Tuning a minibinder against a cyanobacterial FMN reductase

The binder covers a patch of helix and neighbouring loop on the NADPH-dependent FMN reductase from Cyanophyceae, where hydrophobic side chains lie beside polar ones. All structures and effects here are computational predictions, and none is confirmed by experiment.

Target sequence: MEKSSQKKLSIPLLLGSCRIGSESLKVAEFILENLAANNQIATELIDLGKYNLPMLEQRLQDNSNLPFNLLQFCSKLGQADGILIVTPEYKNGYPGVLKNALDYLEPQALKYKSIGICTVSSGSFGGLDCLAQLRLVCLALGGLPIPDKLPIANVNDLFDEKGNLCDSKFTTRLESFINELVWYTEALVNQKQLSN

Starting binder, 92 residues: GVKVSIKGSFIDLFIGDKKITVFAMRLKNPPSSAILLIVNAPVSEEEAREHAEALKEVLKEKGLTLVQAYPEHEEDLGVLEQFIEVFKEEDQ

Predicted complex (target, then binder):
Amino acid sequence: MEKSSQKKLSIPLLLGSCRIGSESLKVAEFILENLAANNQIATELIDLGKYNLPMLEQRLQDNSNLPFNLLQFCSKLGQADGILIVTPEYKNGYPGVLKNALDYLEPQALKYKSIGICTVSSGSFGGLDCLAQLRLVCLALGGLPIPDKLPIANVNDLFDEKGNLCDSKFTTRLESFINELVWYTEALVNQKQLSN
Amino acid sequence: GVKVSIKGSFIDLFIGDKKITVFAMRLKNPPSSAILLIVNAPVSEEEAREHAEALKEVLKEKGLTLVQAYPEHEEDLGVLEQFIEVFKEEDQ
């Protein structure tokens, strides 16, 4: 007898940086492995570098593939039950490429979606100013940024030269954060089903 | 008849027990225009034409001109071709 599993929660990981070899990418990949290992979650990496979204207001006919990438990006976020955003902190905010991507979304595009935010910093405060600003953007899109946060300070010390995690406490923090994101995501999904 | 369900940018088109889901994005330039992604279309090409006719009416009611459509998956290319044919037809 093959056991029927519950439909998994769709929780893609949105990486808010296009920098090649970035510490944010290493963090995103580690988190993605932990999301994928959770039996309740269907996940994928949404890497803004892969989508090459044009600056808002540019003509789309400059590259025949850009309309497809834009539609795919917006559709993937629109299909998500929850979203985990991983972003570096740049100048107390989040990267312009992330703002540009989110600005393509329609008003209320994130309605009824839980949003987890992981901010990445080489400094000691873990990107808390970035976190606060990004929460406001998520709210403007109708999303529900969860109360829990995952600030990563001193990111250059998080992985060794071989890519192995140097801080075992990070795994515990991450598991707790993912559990909270799943809880909120499942609650919203269940409530949506009752309302339909 | 055709049943339509619109949730944000997603449009579900029901004909009988068959469903097509499309994602529609409005563009600012040109104004009053849209592009489409066919997200899920487990239907025959004949059924796809009927759904496309219904979708054309939905966009017309919203005052939107379709600029381009794409399939999310290669297996939907035949469905996409029906959408393109329907949307190229001028209103009688």
């Amino acid at each position: 007898m093959e056991k029927s599993s519950q439909k998994k929660l769709s929780i893609p990981l949105l990486l808010g940086s296009c920098r090649i070899g970035s510490e944010s990418l290493k963090v995103a990949e580690f988190i993605l492995e932990n999301l994928a290992a959770n039996n309740q979650i269907a996940t994928e990496l949404i890497d803004l570098g892969k989508y090459n979204l044009p600056m808002l207001e540019q003509r789309l006919q400059d590259n025949s593939n850009l309309p497809f990438n834009l539609l795919q990006f917006c559709s993937k976020l629109g299909q998500a039950d929850g979203i985990l955003i991983v972003t570096p902190e740049y100048k107390n905010g989040y990267p312009g490429v992330l703002k540009n991507a989110l600005d393509y979304l329609e008003p209320q595009a994130l309605k009824y979606k839980s949003i987890g935010i992981c901010t990445v910093s080489s400094g000691s405060f873990g990107g808390l100013d970035c976190l606060a600003q990004l929460r406001l953007v998520c709210l403007a899109l109708g999303g529900l940024p969860i109360p829990d946060k995952l600030p990563i300070a001193n990111v250059n010390d998080l992985f060794d030269e071989k890519g192995n995690l140097c801080d075992s406490k990070f795994t515990t923090r991450l598991e707790s954060f993912i559990n909270e994101l799943v809880w909120y995501t499942e609650a919203l999904v269940n409530q949506k089903q009752l309302s339909n | 008849g055709v049943k339509v369900s619109i949730k944000g940018s997603f449009i579900d088109l029901f004909i009988g027990d068959k469903k097509i889901t499309v994602f529609a994005m409005r563009l600012k330039n040109p104004p009053s225009s849209a592009i489409l992604l066919i997200v899920n279309a487990p239907v025959s090409e004949e059924e796809a034409r009927e759904h496309a006719e219904a979708l054309k009416e939905v966009l017309k009611e919203k005052g939107l001109t379709l600029v381009q459509a794409y399939p999310e998956h290669e297996e939907d290319l035949g469905v996409l071709e029906q959408f393109i044919e329907v949307f190229k037809e001028e209103d009688q």

At the outset, the binder's strands present F10, F23, M25, I35, L37 and Y70 to the target's stretch from P67 to Q79, while binder K28 forms a salt bridge with target E57. Every replacement is in the binder. Each design is built on, and compared with, the current lead, which is initially the starting binder.

Q: What does Y70V do on the binder's fifth strand?

A: It is predicted to destabilize the complex. The tyrosine rests against target P67, F68 and L71, whereas valine only grazes the latter two, and binder I35 also loses P67. A short side chain probably cannot cover this hydrophobic surface.

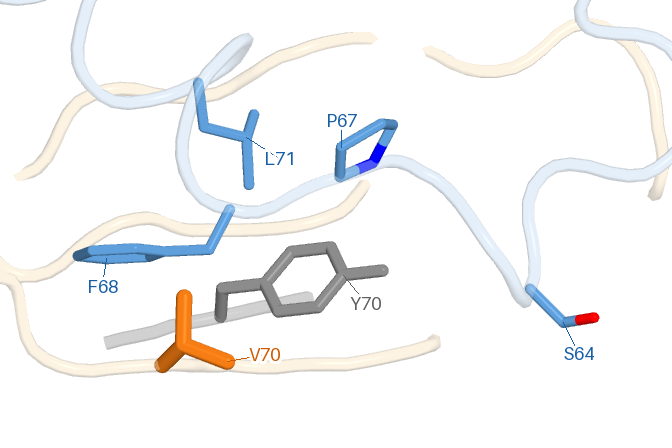
Y70V near target P67, F68 and L71, with the old side chain gray, the new one orange and target residues blue. The close-ups each come from a single predicted structure, whose polar contacts are dashed; the text follows the consensus of the predictions, so the two can differ.

Q: How does E72L, in a binder loop, fare?

A: The predicted loss is large, and the binder has no reliable placement. The glutamate only brushes target F68, K76 and Q79, so lost contacts explain little. Leucine may be a poor match for the polar lysine and glutamine.

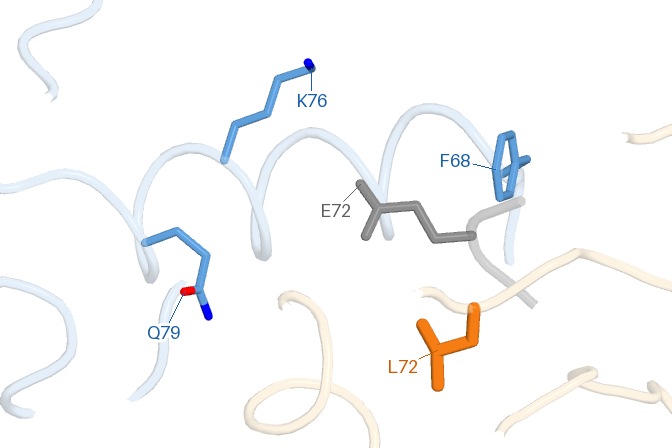
E72L with target F68, K76 and Q79.

Q: What follows from pairing F10Q with I35V?

A: Computed binding goes down sharply, leaving the docking uncertain. On the second strand, binder F10 lies across target S75, G78 and Q79; on the fourth, binder I35 meets target P67 and L71. Both replacements remove hydrophobic bulk, but their effects cannot be separated.

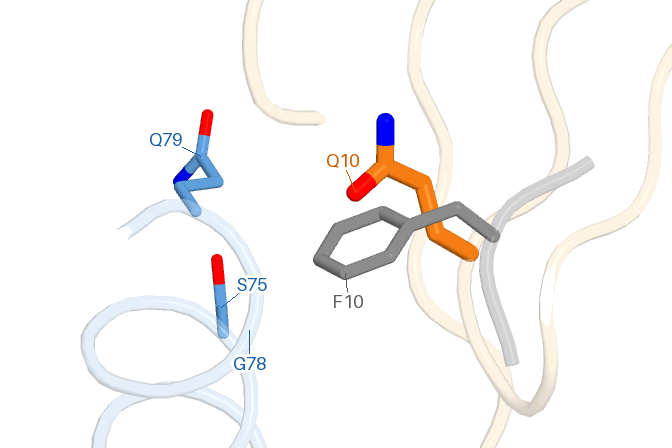
F10Q with target S75, G78 and Q79.

Q: What if L27F accompanies Y70V?

A: The design underperforms badly in silico, with no dependable binding arrangement. Binder L27, on the third strand, only skims target L60, while Y70V again removes the ring covering target P67, F68 and L71. Y70V alone costs less, suggesting that phenylalanine adds harm in this combination.

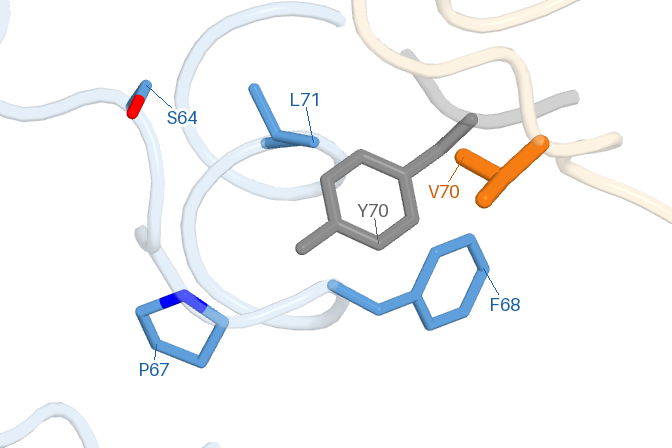
Y70V with target S64, P67, F68 and L71.

Q: How do F10L and M25K perform together?

A: They bring a predicted loss. Binder L10 keeps target G78 and Q79 but loses S75. On the third strand, binder M25 lies against target L70, L71 and C74; lysine instead forms a hydrogen bond to the backbone of target Y104 and a salt bridge with E106. Binder I35 also loses target P67. The new polar links apparently fail to repay the lost packing, though neither replacement is tested alone.

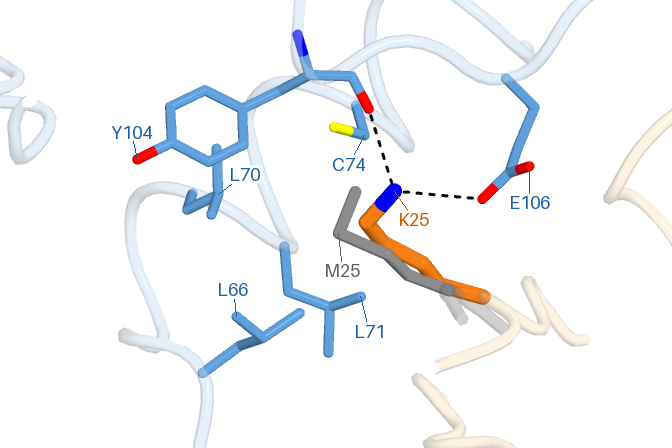
M25K with target L70, L71, C74, Y104 and E106.

Q: What is the effect of L37Y on the fourth strand?

A: It is predicted to be damaging. Tyrosine keeps the leucine's contacts with target F68 and L71 and adds Q72 and S75, but the binder moves. Its F23 loses target L71, its Y70 loses P67, and its I35 trades P67 for L66. The larger ring seems to gain contacts at its neighbours' expense.

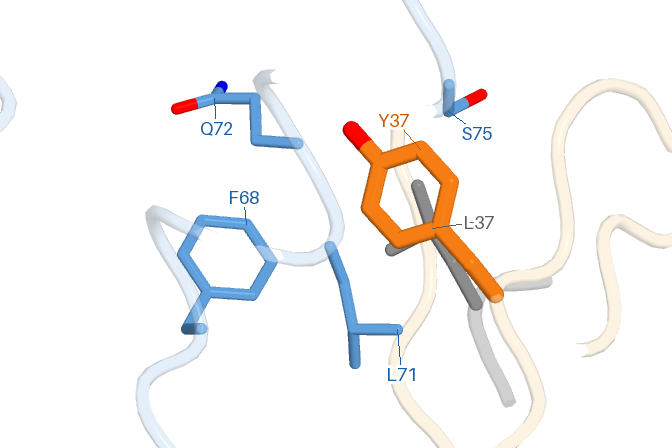
L37Y with target F68, L71, Q72 and S75.

Q: And L37V combined with E72W?

A: The pair is predicted to destabilize the complex severely, and no trustworthy placement emerges. Valine shortens the side chain facing target F68 and L71, while tryptophan puts a bulky ring near target K76 and Q79. Either could be responsible.

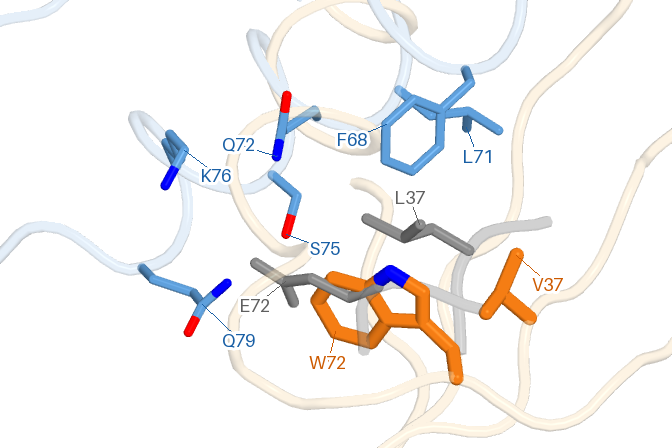
E72W and L37V laid onto the earlier design's pose, with target F68, L71, Q72, S75, K76 and Q79.

Q: What happens with V39A, also on the fourth strand?

A: Computed binding falls steeply, and the binder's position becomes uncertain. The valine has only glancing contact with target S75 and Q79, too little to explain this. It may support the binder's own sheet, a role that suits valine better than alanine.

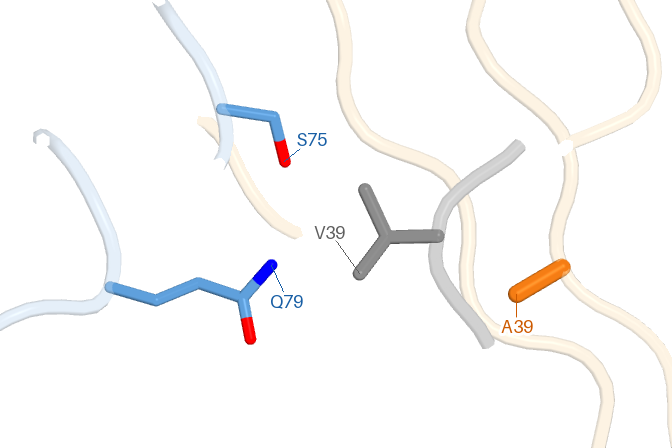
V39A with target S75 and Q79.

Q: How does the combination of K7Q and P71A compare?

A: It outperforms the starting binder in silico and becomes the current lead. Binder position 7, on the first strand, has no consistent target contact either way, and position 71, on the fifth, just brushes target F68 before and after. These contacts do not explain the gain. Removing proline could ease the strand's geometry, but neither replacement can be credited alone.

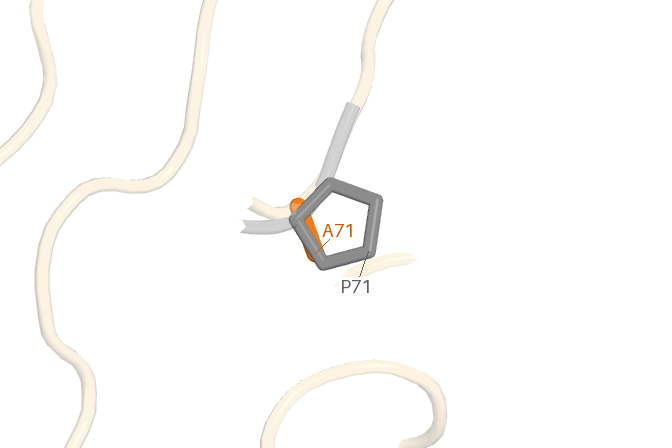
P71A, with no target residue close enough to draw.

Q: What does E72R do in this background?

A: It is predicted to be advantageous and is carried forward. In the current lead, the glutamate touches target Q72 and forms a salt bridge with K76. Arginine gives up that bridge but lies against both residues and hydrogen-bonds to target Q72, S75 and Q79. Its long reach and multiple donors plausibly suit this polar helix face.

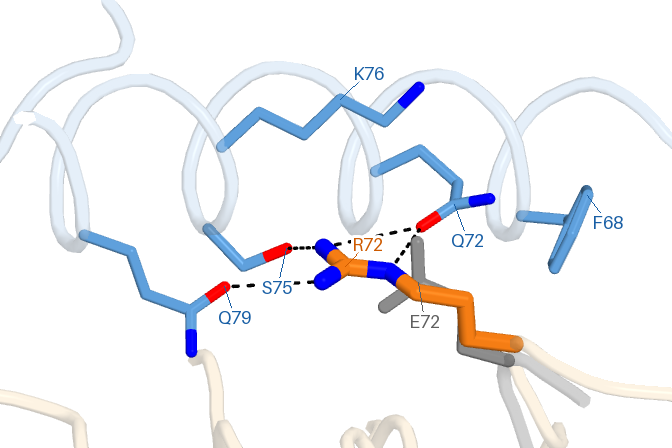
E72R with target Q72, S75, K76 and Q79.

Q: What about R72K at the same position?

A: Computed binding goes down. Lysine retains only the hydrogen bond to target Q79, and binder L37 loses contact with target Q72. Since the charge is unchanged, arginine's advantage probably comes from bonding to several partners at once.

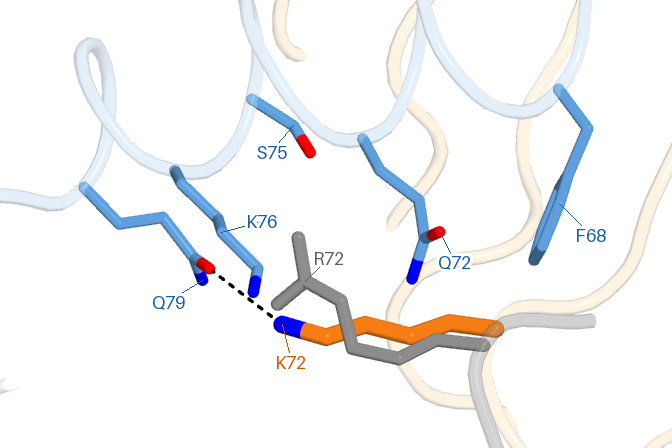
R72K with target Q72, S75, K76 and Q79.

Q: Where does F10T leave the design?

A: It suffers a large predicted loss. Threonine only grazes target G78 and Q79, where phenylalanine covers both along with S75, and binder R72 loses its bond to Q79. New contacts from binder Q7 to target K192 and binder V39 to target Q79 do not compensate. Glycine leaves an open spot on the helix that a broad ring probably fills best.

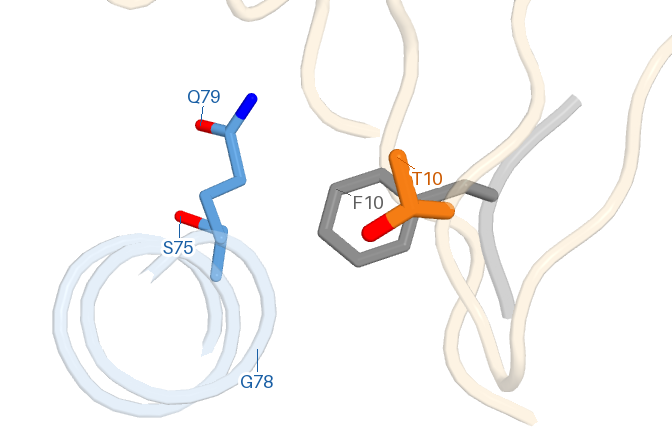
F10T with target S75, G78 and Q79.

Q: How does Y70T fare?

A: It underperforms in silico. Threonine holds target F68 but loses P67 and L71, although binder Q68 picks up P67. As with valine, a small branched side chain seems unable to span what tyrosine covers.

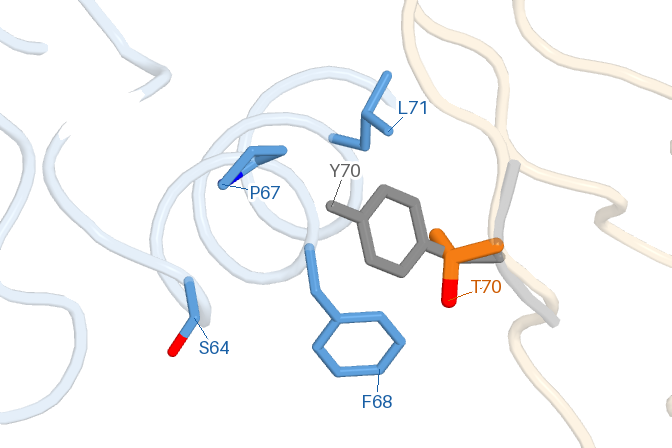
Y70T with target S64, P67, F68 and L71.

Q: What comes of S33V on the fourth strand?

A: It is predicted to stabilize the complex and joins the current lead. Neither side chain touches the target consistently, yet the binder settles differently. Its M25 gains target L71 and its L27 gains Q61 and L66, while its I35 and L37 loosen from target L71, and L37 from F68 too. The effect appears indirect, perhaps through valine's preference for strands.

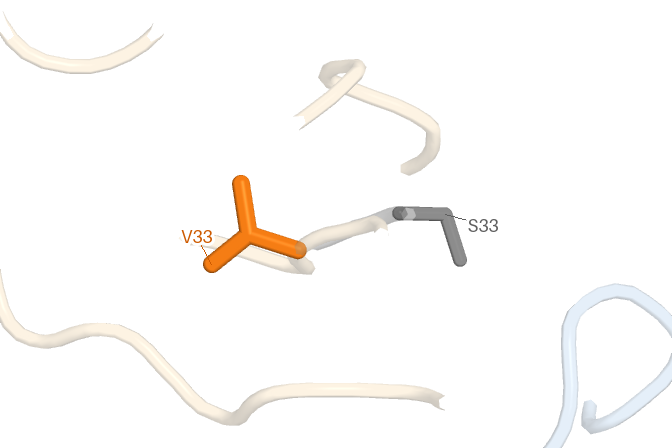
S33V with the old binder laid onto the new pose and no target residue close enough to draw.

Q: What results from F23Q together with R72H?

A: Computed binding drops heavily, with no reliable docking. The third strand loses the ring that covers target L71, C74 and S75, and the loop loses the arginine bonded to target Q72, S75 and Q79. Glutamine is polar and histidine shorter than arginine, so both may contribute.

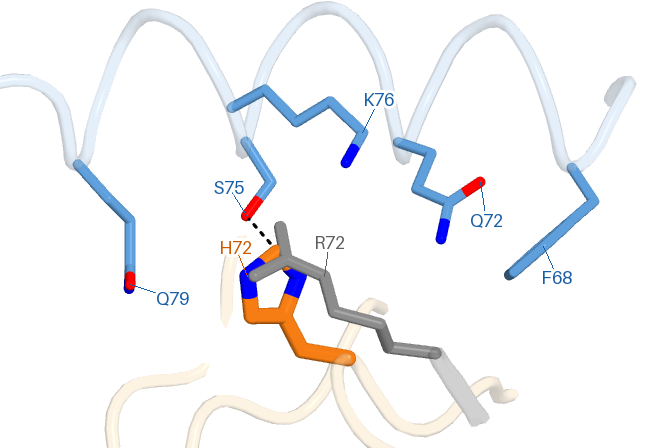
R72H with target Q72, S75, K76 and Q79.

Q: How do L27Q and I35V act together?

A: They are predicted to be tolerated, with about the same result as the current lead, which stays. Binder Q27 keeps target L66 and exchanges L60 and Q61 for N63, suggesting that this loop accepts a polar partner. Binder position 35 now only skims target L71 with either side chain.

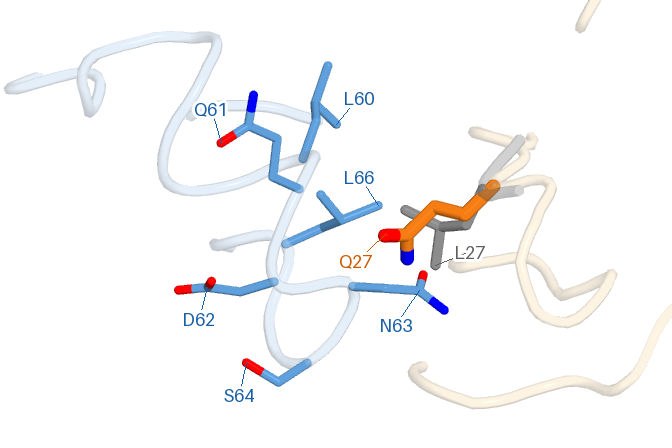
L27Q with target L60, Q61, N63 and L66.

Q: What about F23S with A34F?

A: The pair is predicted to be highly damaging, and the binder finds no convincing placement. Serine removes the ring over target L71, C74 and S75. On the fourth strand, binder A34 already meets target L66 and L71, so phenylalanine may crowd them. The two effects remain entangled.

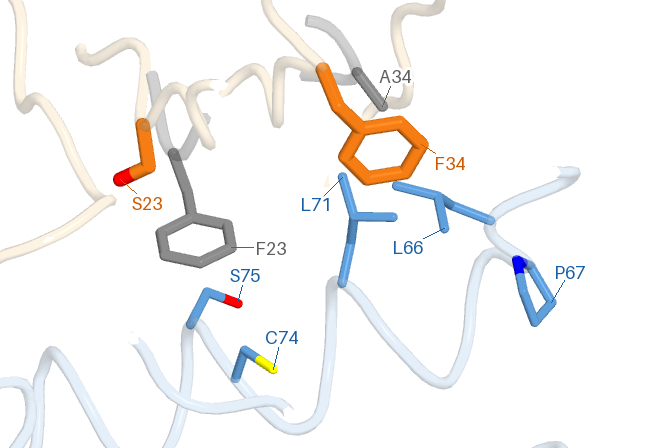
A34F and F23S laid onto the earlier design's pose, with target L66, P67, L71, C74 and S75.

Q: What do N29D and E53K change?

A: Computed binding stays about level, and neither is kept. Binder position 29, in a loop, goes from grazing target D62 to grazing N63. Position 53, in the binder's first helix, has no lasting target contact either way. Both seem peripheral.

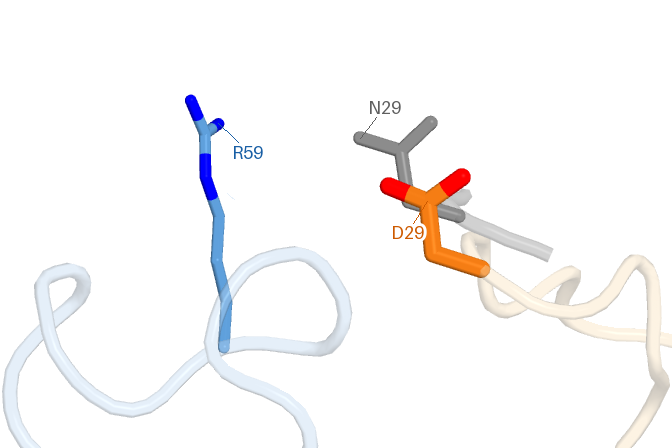
N29D with target R59.

The best design carries K7Q, S33V, P71A and E72R. It far outperforms the starting binder in silico, and its interface is confidently predicted.

Final binder: GVKVSIQGSFIDLFIGDKKITVFAMRLKNPPSVAILLIVNAPVSEEEAREHAEALKEVLKEKGLTLVQAYARHEEDLGVLEQFIEVFKEEDQ

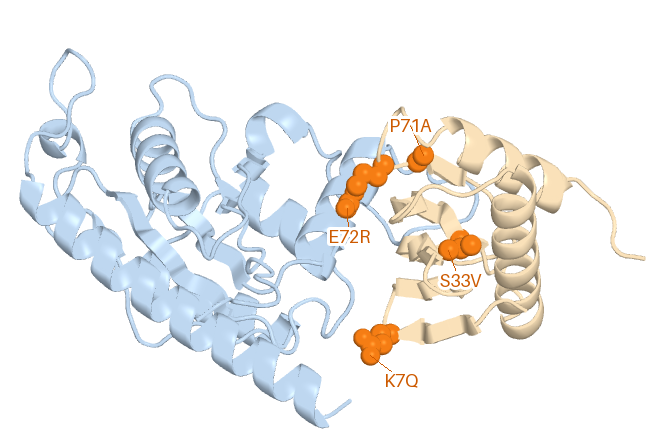
The final complex, with the target pale blue, the binder pale orange and side chains that differ from the start as orange spheres.

The predictions favor broad hydrophobic cover of the target's helix. Binder F10 lies over target S75, G78 and Q79, and binder Y70 spans target P67, F68 and L71; single replacements support a large ring at both. Binder F23, M25, A34 and L36 also surround target L71, though none is tested alone. Along the target's loop, binder K28 pairs with the backbone of L60 and D62, and binder Q68 hydrogen-bonds to N65 and the backbone of L66.

For the polar face formed by target Q72, S75 and Q79, the predictions favor arginine at binder position 72 over glutamate or lysine, and strongly disfavor leucine. They also favor valine at binder positions 33 and 39, despite little direct contact. The changes they suggest avoiding are shrinking the binder's interface rings, trading hydrophobic packing for new polar links, and adding bulk, as in L37Y, that displaces neighbouring contacts.